Our target was the antibiotic biosynthesis monooxygenase of Lichenicoccus roseus: MLEVAVEHKAEFLEMCRLDSVGSTTSEPGCRQFDLLTSDEAPDEVVLFEVYDDKSAFDHHLTTPHYKTFAAAVERLGVKERRVRFLNRHNL

We began with this 89-residue minibinder: GLPFYEKYETKIYNITNPELDEKYKDEMLEIAIKILEEALKNGIKKSKIIIKFKDKEIKVGFQKYKSGMAFAIPDPDGNEFLFFFRKKQ

In silico complex, binder last:
Amino acid sequence: MLEVAVEHKAEFLEMCRLDSVGSTTSEPGCRQFDLLTSDEAPDEVVLFEVYDDKSAFDHHLTTPHYKTFAAAVERLGVKERRVRFLNRHNL
Amino acid sequence: GLPFYEKYETKIYNITNPELDEKYKDEMLEIAIKILEEALKNGIKKSKIIIKFKDKEIKVGFQKYKSGMAFAIPDPDGNEFLFFFRKKQ
Repeated sequence: MLEVAVEHKAEFLEMCRLDSVGSTTSEPGCRQFDLLTSDEAPDEVVLFEVYDDKSAFDHHLTTPHYKTFAAAVERLGVKERRVRFLNRHNL
Repeated sequence: GLPFYEKYETKIYNITNPELDEKYKDEMLEIAIKILEEALKNGIKKSKIIIKFKDKEIKVGFQKYKSGMAFAIPDPDGNEFLFFFRKKQ
């Protein structure tokens, strides 16, 4: 879960969209990359990402689209409030 | 020919790699504009296409949103260009 000032949210979502499009296009190990917001918490953005394994996630961190996104997180003062690595048990 | 400039502004998000070669930037941007124009005319059902450029297959990724359209386009040398076309209000 990421927290962004409301005045920067539109630009931050553009950066999230670019990361999602790059990941789902050029990373065979990225299965899913969803961008979620909540009306109850307008400053929150949730990225739901699914990778084949740890190696696929580590590769994602080397990509130009991730690095562009990471720079935007710093520039826009986005706060990483919650990061969780989860195992999926319904497959 | 420039009706999309009346409806969209272009944001080109630089890759954080300082060695990014922009040799093919204009050609990759032209590909993105053509896909955007097709999407505006006929709608869009796909999020990826494969095109041939300089004897290489290039996998172009794109997604249309209410706010605009996002692209990820590798050039023949593997430089990834990220474009966002923001819809004007």

The site lay on the target's helices. One stretch offered the charged E14 and R17, the hydrophobic M15, L18 and V21, and the small or polar G22, T24, T25 and S26, while another contributed P64, H65 and T68. The binder met them mainly with side chains from its strands, helped by its loops. All the structures and outcomes here were predicted by a model rather than measured, and real binding may differ. Each variant was built from, and compared with, the best design up to that point, which I'll call the template.

The first variant was A72->F, on the binder's fourth strand, where alanine rested against the target's V21. In silico, it underperformed the template by a wide margin. The model could not place it reliably on the target, so there were no new contacts to read. Perhaps the surroundings in this template could not accommodate a ring in place of a methyl group.

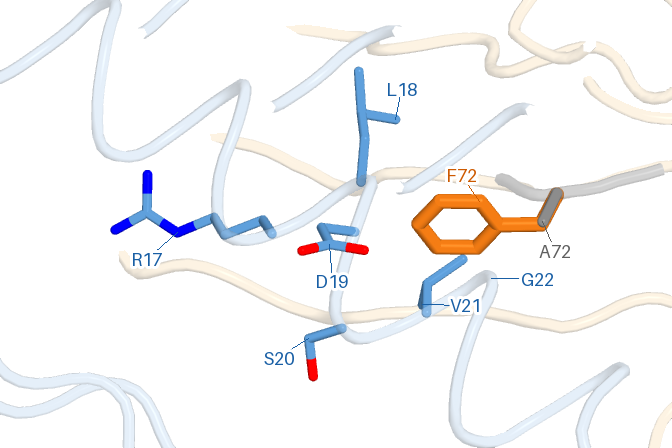
A72->F is overlaid on the template's pose, with the old side chain gray, the new one orange and target residues R17 through G22 blue. Throughout, dashed lines are the polar contacts of just the one model drawn; a bond that most other predictions lack is treated as absent in the text.

Next came Y13->F + I15->Y, both in a binder loop. Y13 hydrogen-bonded to the target's E14 and lay against its M15 and L18, while I15 grazed its T68. The variant performed about level with the template in silico and was not kept. F13 retained the hydrophobic contacts but had no hydroxyl for E14, and Y15 settled against T68. Elsewhere, among other shifts, the binder's Q63 gained a hydrogen bond to target S20, and its S67 lost one to target R17. Gains and losses may have cancelled.

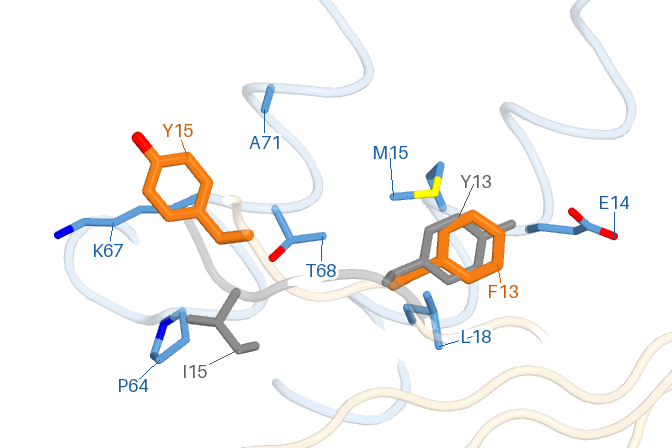
Y13->F + I15->Y is shown with target residues including E14, M15, L18 and T68.

In V60->S + R86->Y, the valine on the third strand had only brushed the target's T25, and the arginine on the fifth had formed a salt bridge with the target's E14. This pair heavily underperformed in silico, giving no dependable complex. Losing the positive charge opposite E14 was a plausible cause, but serine also favors strands less than valine does, and the two effects could not be separated.

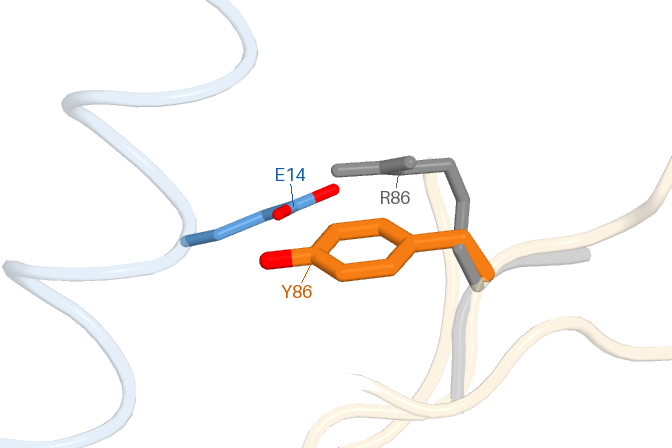
R86->Y is overlaid on the template's pose beside target E14.

K48->R exchanged one positive side chain for another on the second strand, where lysine donated a hydrogen bond to the backbone of target T24. The variant underperformed sharply in silico, and its position on the target became uncertain. Charge alone was apparently not enough: arginine's broad, flat tip may not have suited the spot taken by lysine's compact amine.

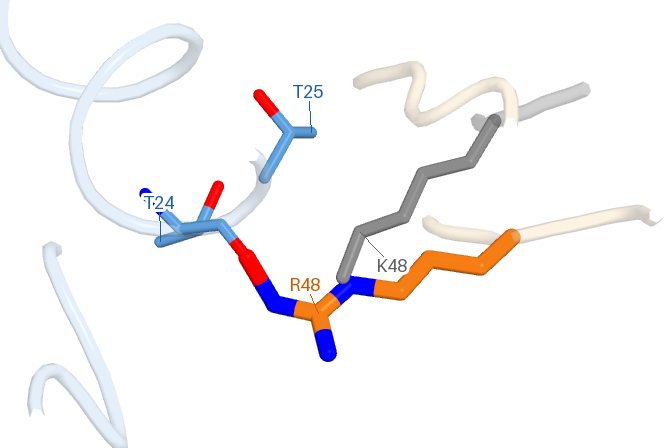
K48->R is shown with target T24 and T25.

S67->A removed a loop hydroxyl that hydrogen-bonded to the target's R17. In silico this was roughly a tie, and the template stayed. The alanine kept only a glancing contact with R17, while the binder's Q63 came to rest on target V21. That suggested the serine's hydrogen bond was either worth little or easily compensated.

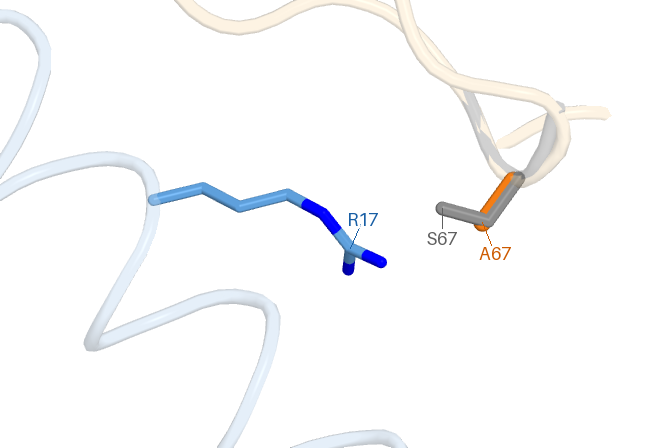
S67->A is shown beside target R17.

Then came K48->L + F62->V, changing the lysine that bonded to the backbone of target T24 and a third-strand phenylalanine that skimmed target V21. The combination greatly underperformed in silico, with no trustworthy placement. Leucine's side chain cannot donate a hydrogen bond, and shrinking F62 might have disturbed the binder's own packing, so either could have been responsible.

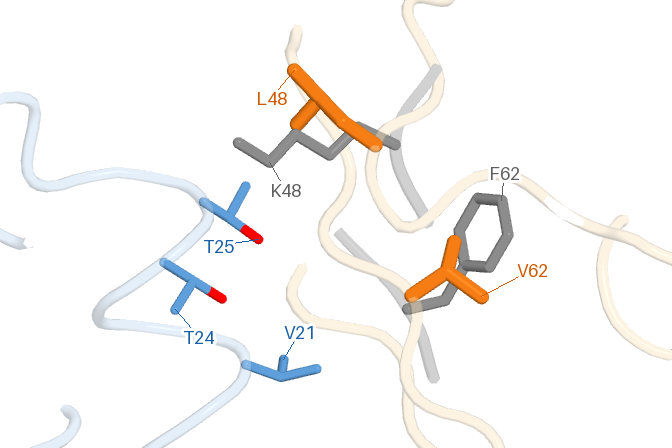
K48->L + F62->V is overlaid on the template's pose near target V21, T24 and T25.

E80->L took us to the fifth strand. There the glutamate lay against the target's P64 and H65 and hydrogen-bonded to both the backbone and the side chain of that histidine. The variant underperformed in silico, and the model was unsure where it sat. Leucine offers similar bulk but accepts no hydrogen bonds through its side chain, so the polar pairing probably mattered.

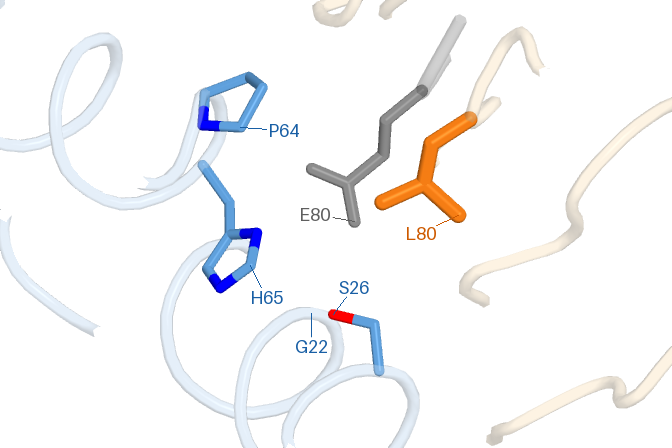
E80->L is shown with target G22, S26, P64 and H65.

On the same strand, F84->Y added a hydroxyl to a ring that sat against the target's E14 and L18. It outperformed the template in silico by a large margin and became the new template. Y84 kept those contacts and also leaned on target R17 and hydrogen-bonded to it, although the binder's Y13 lost its bond to E14. Tyrosine likely suited this mixed surface by offering a ring to the leucine and a polar tip to the arginine.

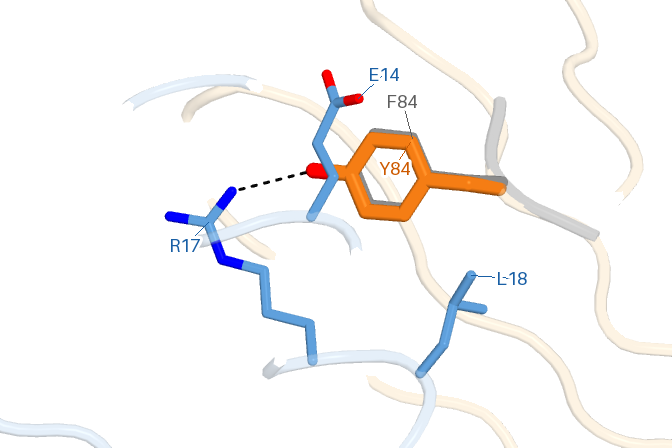
F84->Y is shown with target E14, R17 and L18.

With Y84 in place, A72->F was tried again, enlarging the alanine that faced target V21. Once more it underperformed severely in silico, and no reliable arrangement emerged. Whatever hindered the ring, the new tyrosine had evidently not relieved it.

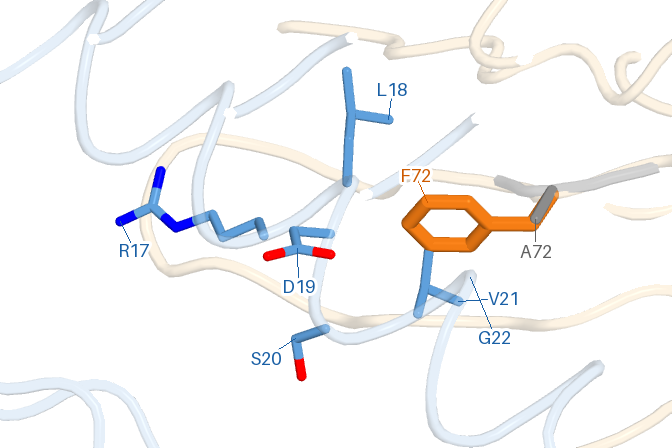
A72->F is overlaid on the template's pose alongside target residues R17 through G22.

V60->L lengthened the third-strand valine that lightly touched target T25. The result underperformed the template by a long way in silico and could not be placed with confidence. So faint a contact did not explain the drop. Since serine and leucine both lack valine's strand-favoring branch near the backbone, V60 may have served mainly to support the binder's sheet.

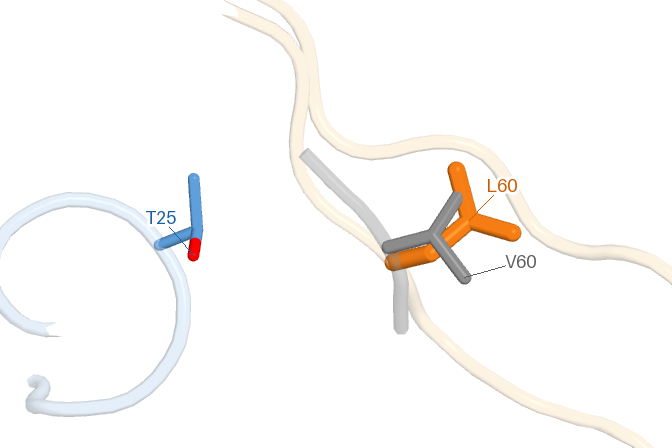
V60->L is shown beside target T25.

K48->L + L82->F replaced the binder's hydrogen-bond donor to target T24 along with a fifth-strand leucine nestled among the target's L18, H65 and T68. In silico the pair strongly underperformed, leaving the complex unresolved. Phenylalanine may have crowded that niche, but every variant lacking K48 had fared poorly, so I couldn't assign the loss to position 82.

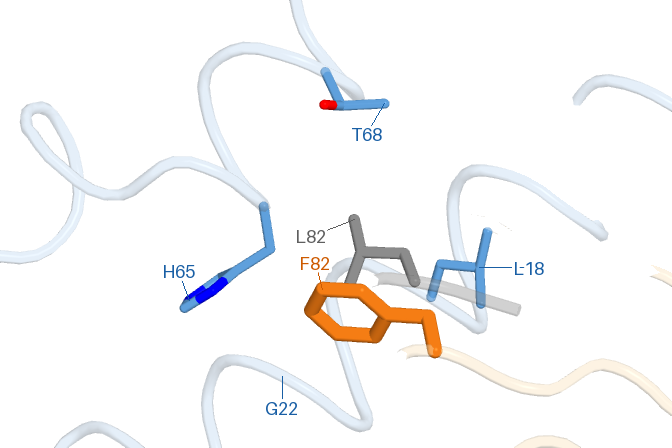
L82->F is shown with target L18, G22, H65 and T68.

In K11->Y + R86->G, the first-strand lysine had made marginal contact with target E11, and the arginine had supplied the salt bridge to target E14. This variant also underperformed by a large margin in silico, without a credible binding geometry. The missing salt bridge seemed the likelier cause, though the pair alone could not establish that.

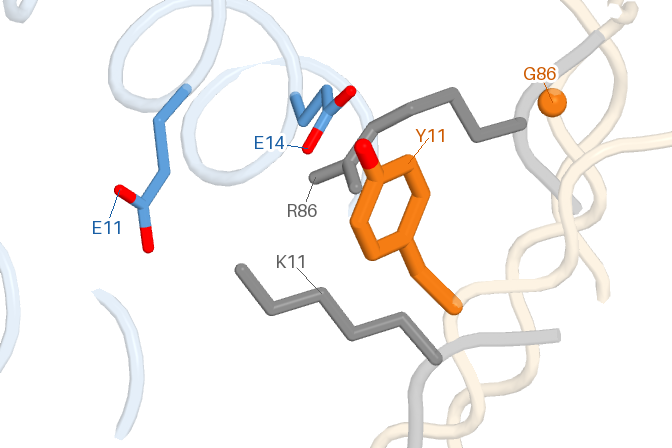
K11->Y + R86->G is overlaid on the template's pose near target E11 and E14.

R86->G then appeared by itself, removing the side chain that paired with target E14. It underperformed steeply in silico, and again the model found no convincing placement. This replacement was therefore damaging even with the binder's K11 intact. Glycine can loosen a strand, but the simplest reading across the tyrosine and glycine variants was that E14 needed its positive partner.

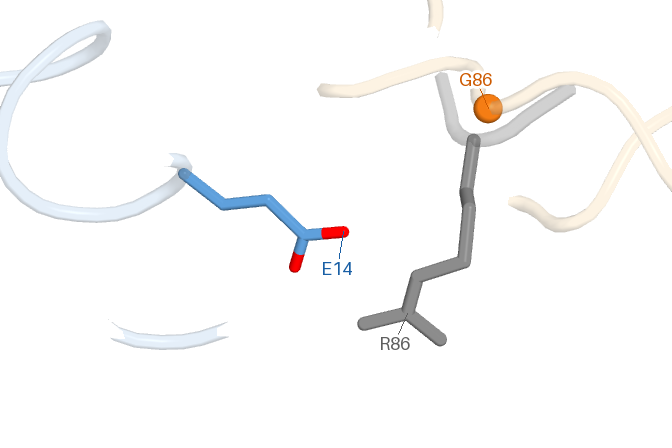
R86->G is overlaid on the template's pose beside target E14.

Q63->E + P74->Q altered a third-strand glutamine that just reached target V21 and a fourth-strand proline with no consistent target contact. The variant outperformed the template in silico, and both replacements were carried forward with Y84. E63 still only grazed V21, Q74 brushed target S26, and the binder's K48 now rested against target T25. Those modest changes hardly explained the gain. Proline lacks a backbone amide hydrogen and constrains a strand, so its removal may have let the sheet adjust, but neither replacement was tested alone.

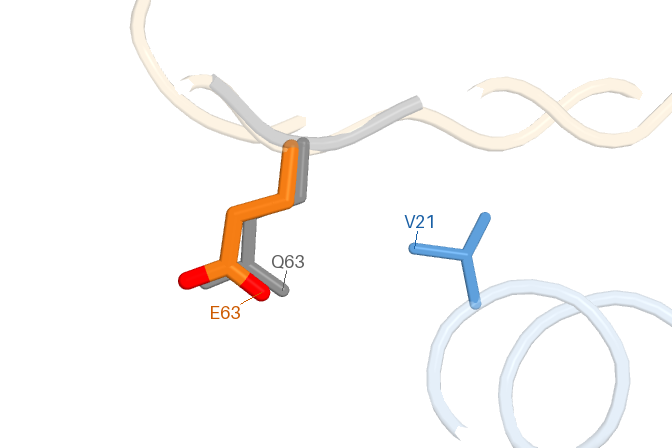
Q63->E is shown beside target V21.

On this template, A72->F returned, again replacing the alanine against target V21. This time it outperformed in silico and was adopted. The ring kept V21 and reached the target's G22, T25, S26 and H65, bridging the two stretches of the site. Against target P64, the binder's T16 took over from its I15. Glycine has no side chain, so G22 plausibly left a hollow for the ring. Only Q63->E + P74->Q distinguished this attempt from the previous one, and because position 74 lay two residues along the same strand, losing the proline may have been what let the ring fit.

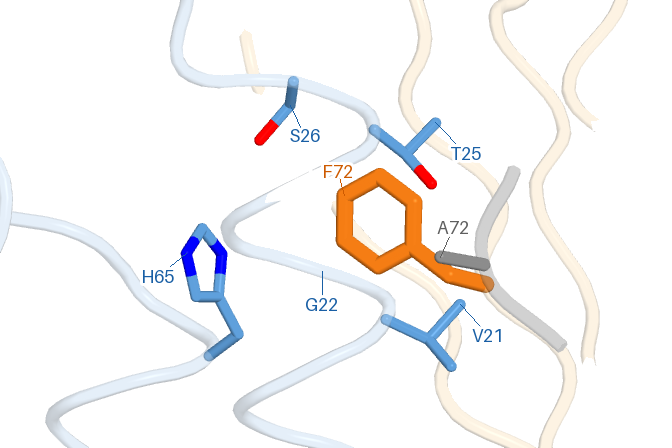
A72->F is shown with target V21, G22, T25, S26 and H65.

A70->W enlarged another fourth-strand alanine, which by then lay against the target's R17 and L18. It underperformed drastically in silico and was dropped. No secure placement was predicted, and the indole was probably too large for a patch that the binder's Y84 already shared.

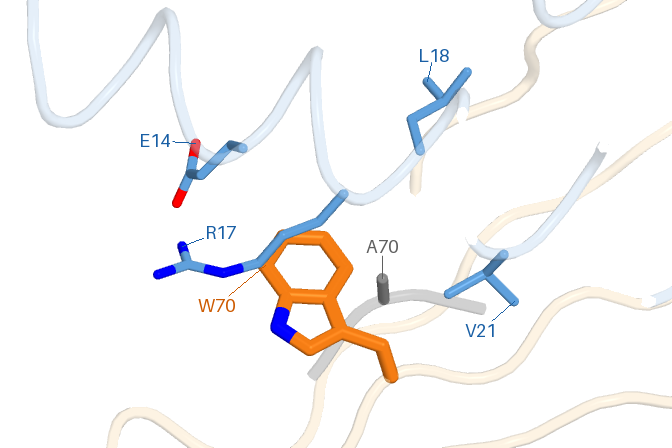
A70->W is shown with target E14, R17, L18 and V21.

The best design overall thus carried Q63->E + A72->F + P74->Q + F84->Y. It far outperformed the starting design in silico, and its interface was predicted with confidence. Its sequence was: GLPFYEKYETKIYNITNPELDEKYKDEMLEIAIKILEEALKNGIKKSKIIIKFKDKEIKVGFEKYKSGMAFFIQDPDGNEFLFYFRKKQ

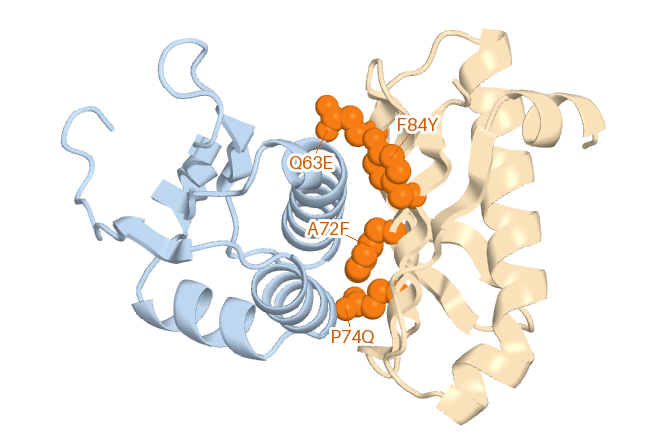
The final complex is shown with the target pale blue, the binder pale orange and the side chains that differ from the start as orange spheres.

So what did this target want from a binder? The predictions favored a hydrophobic center with well-placed polar partners around it. At binder position 84 they preferred tyrosine, covering target L18 while hydrogen-bonding to target R17. At 72 they preferred phenylalanine, spanning from target V21 to H65, but only once E63 and Q74 were present. The binder's L82, Y13 and small A70 completed the cover over target L18, and its Y65 lay against target R17. Around that center, they favored arginine at 86 for the target's E14, lysine at 48 for the backbone of its T24, and glutamate at 80 for its H65. The hydrogen bonds from the binder's Y13 and S67, both present in the final model, seemed more dispensable.

The predictions argued against giving up the binder's K48, E80 or R86, even by swapping lysine for arginine, and against tryptophan at 70 or leucine at 60. They also cautioned against dismissing a replacement on the strength of one background, since the same phenylalanine that twice underperformed became an asset after other positions in the sheet had changed.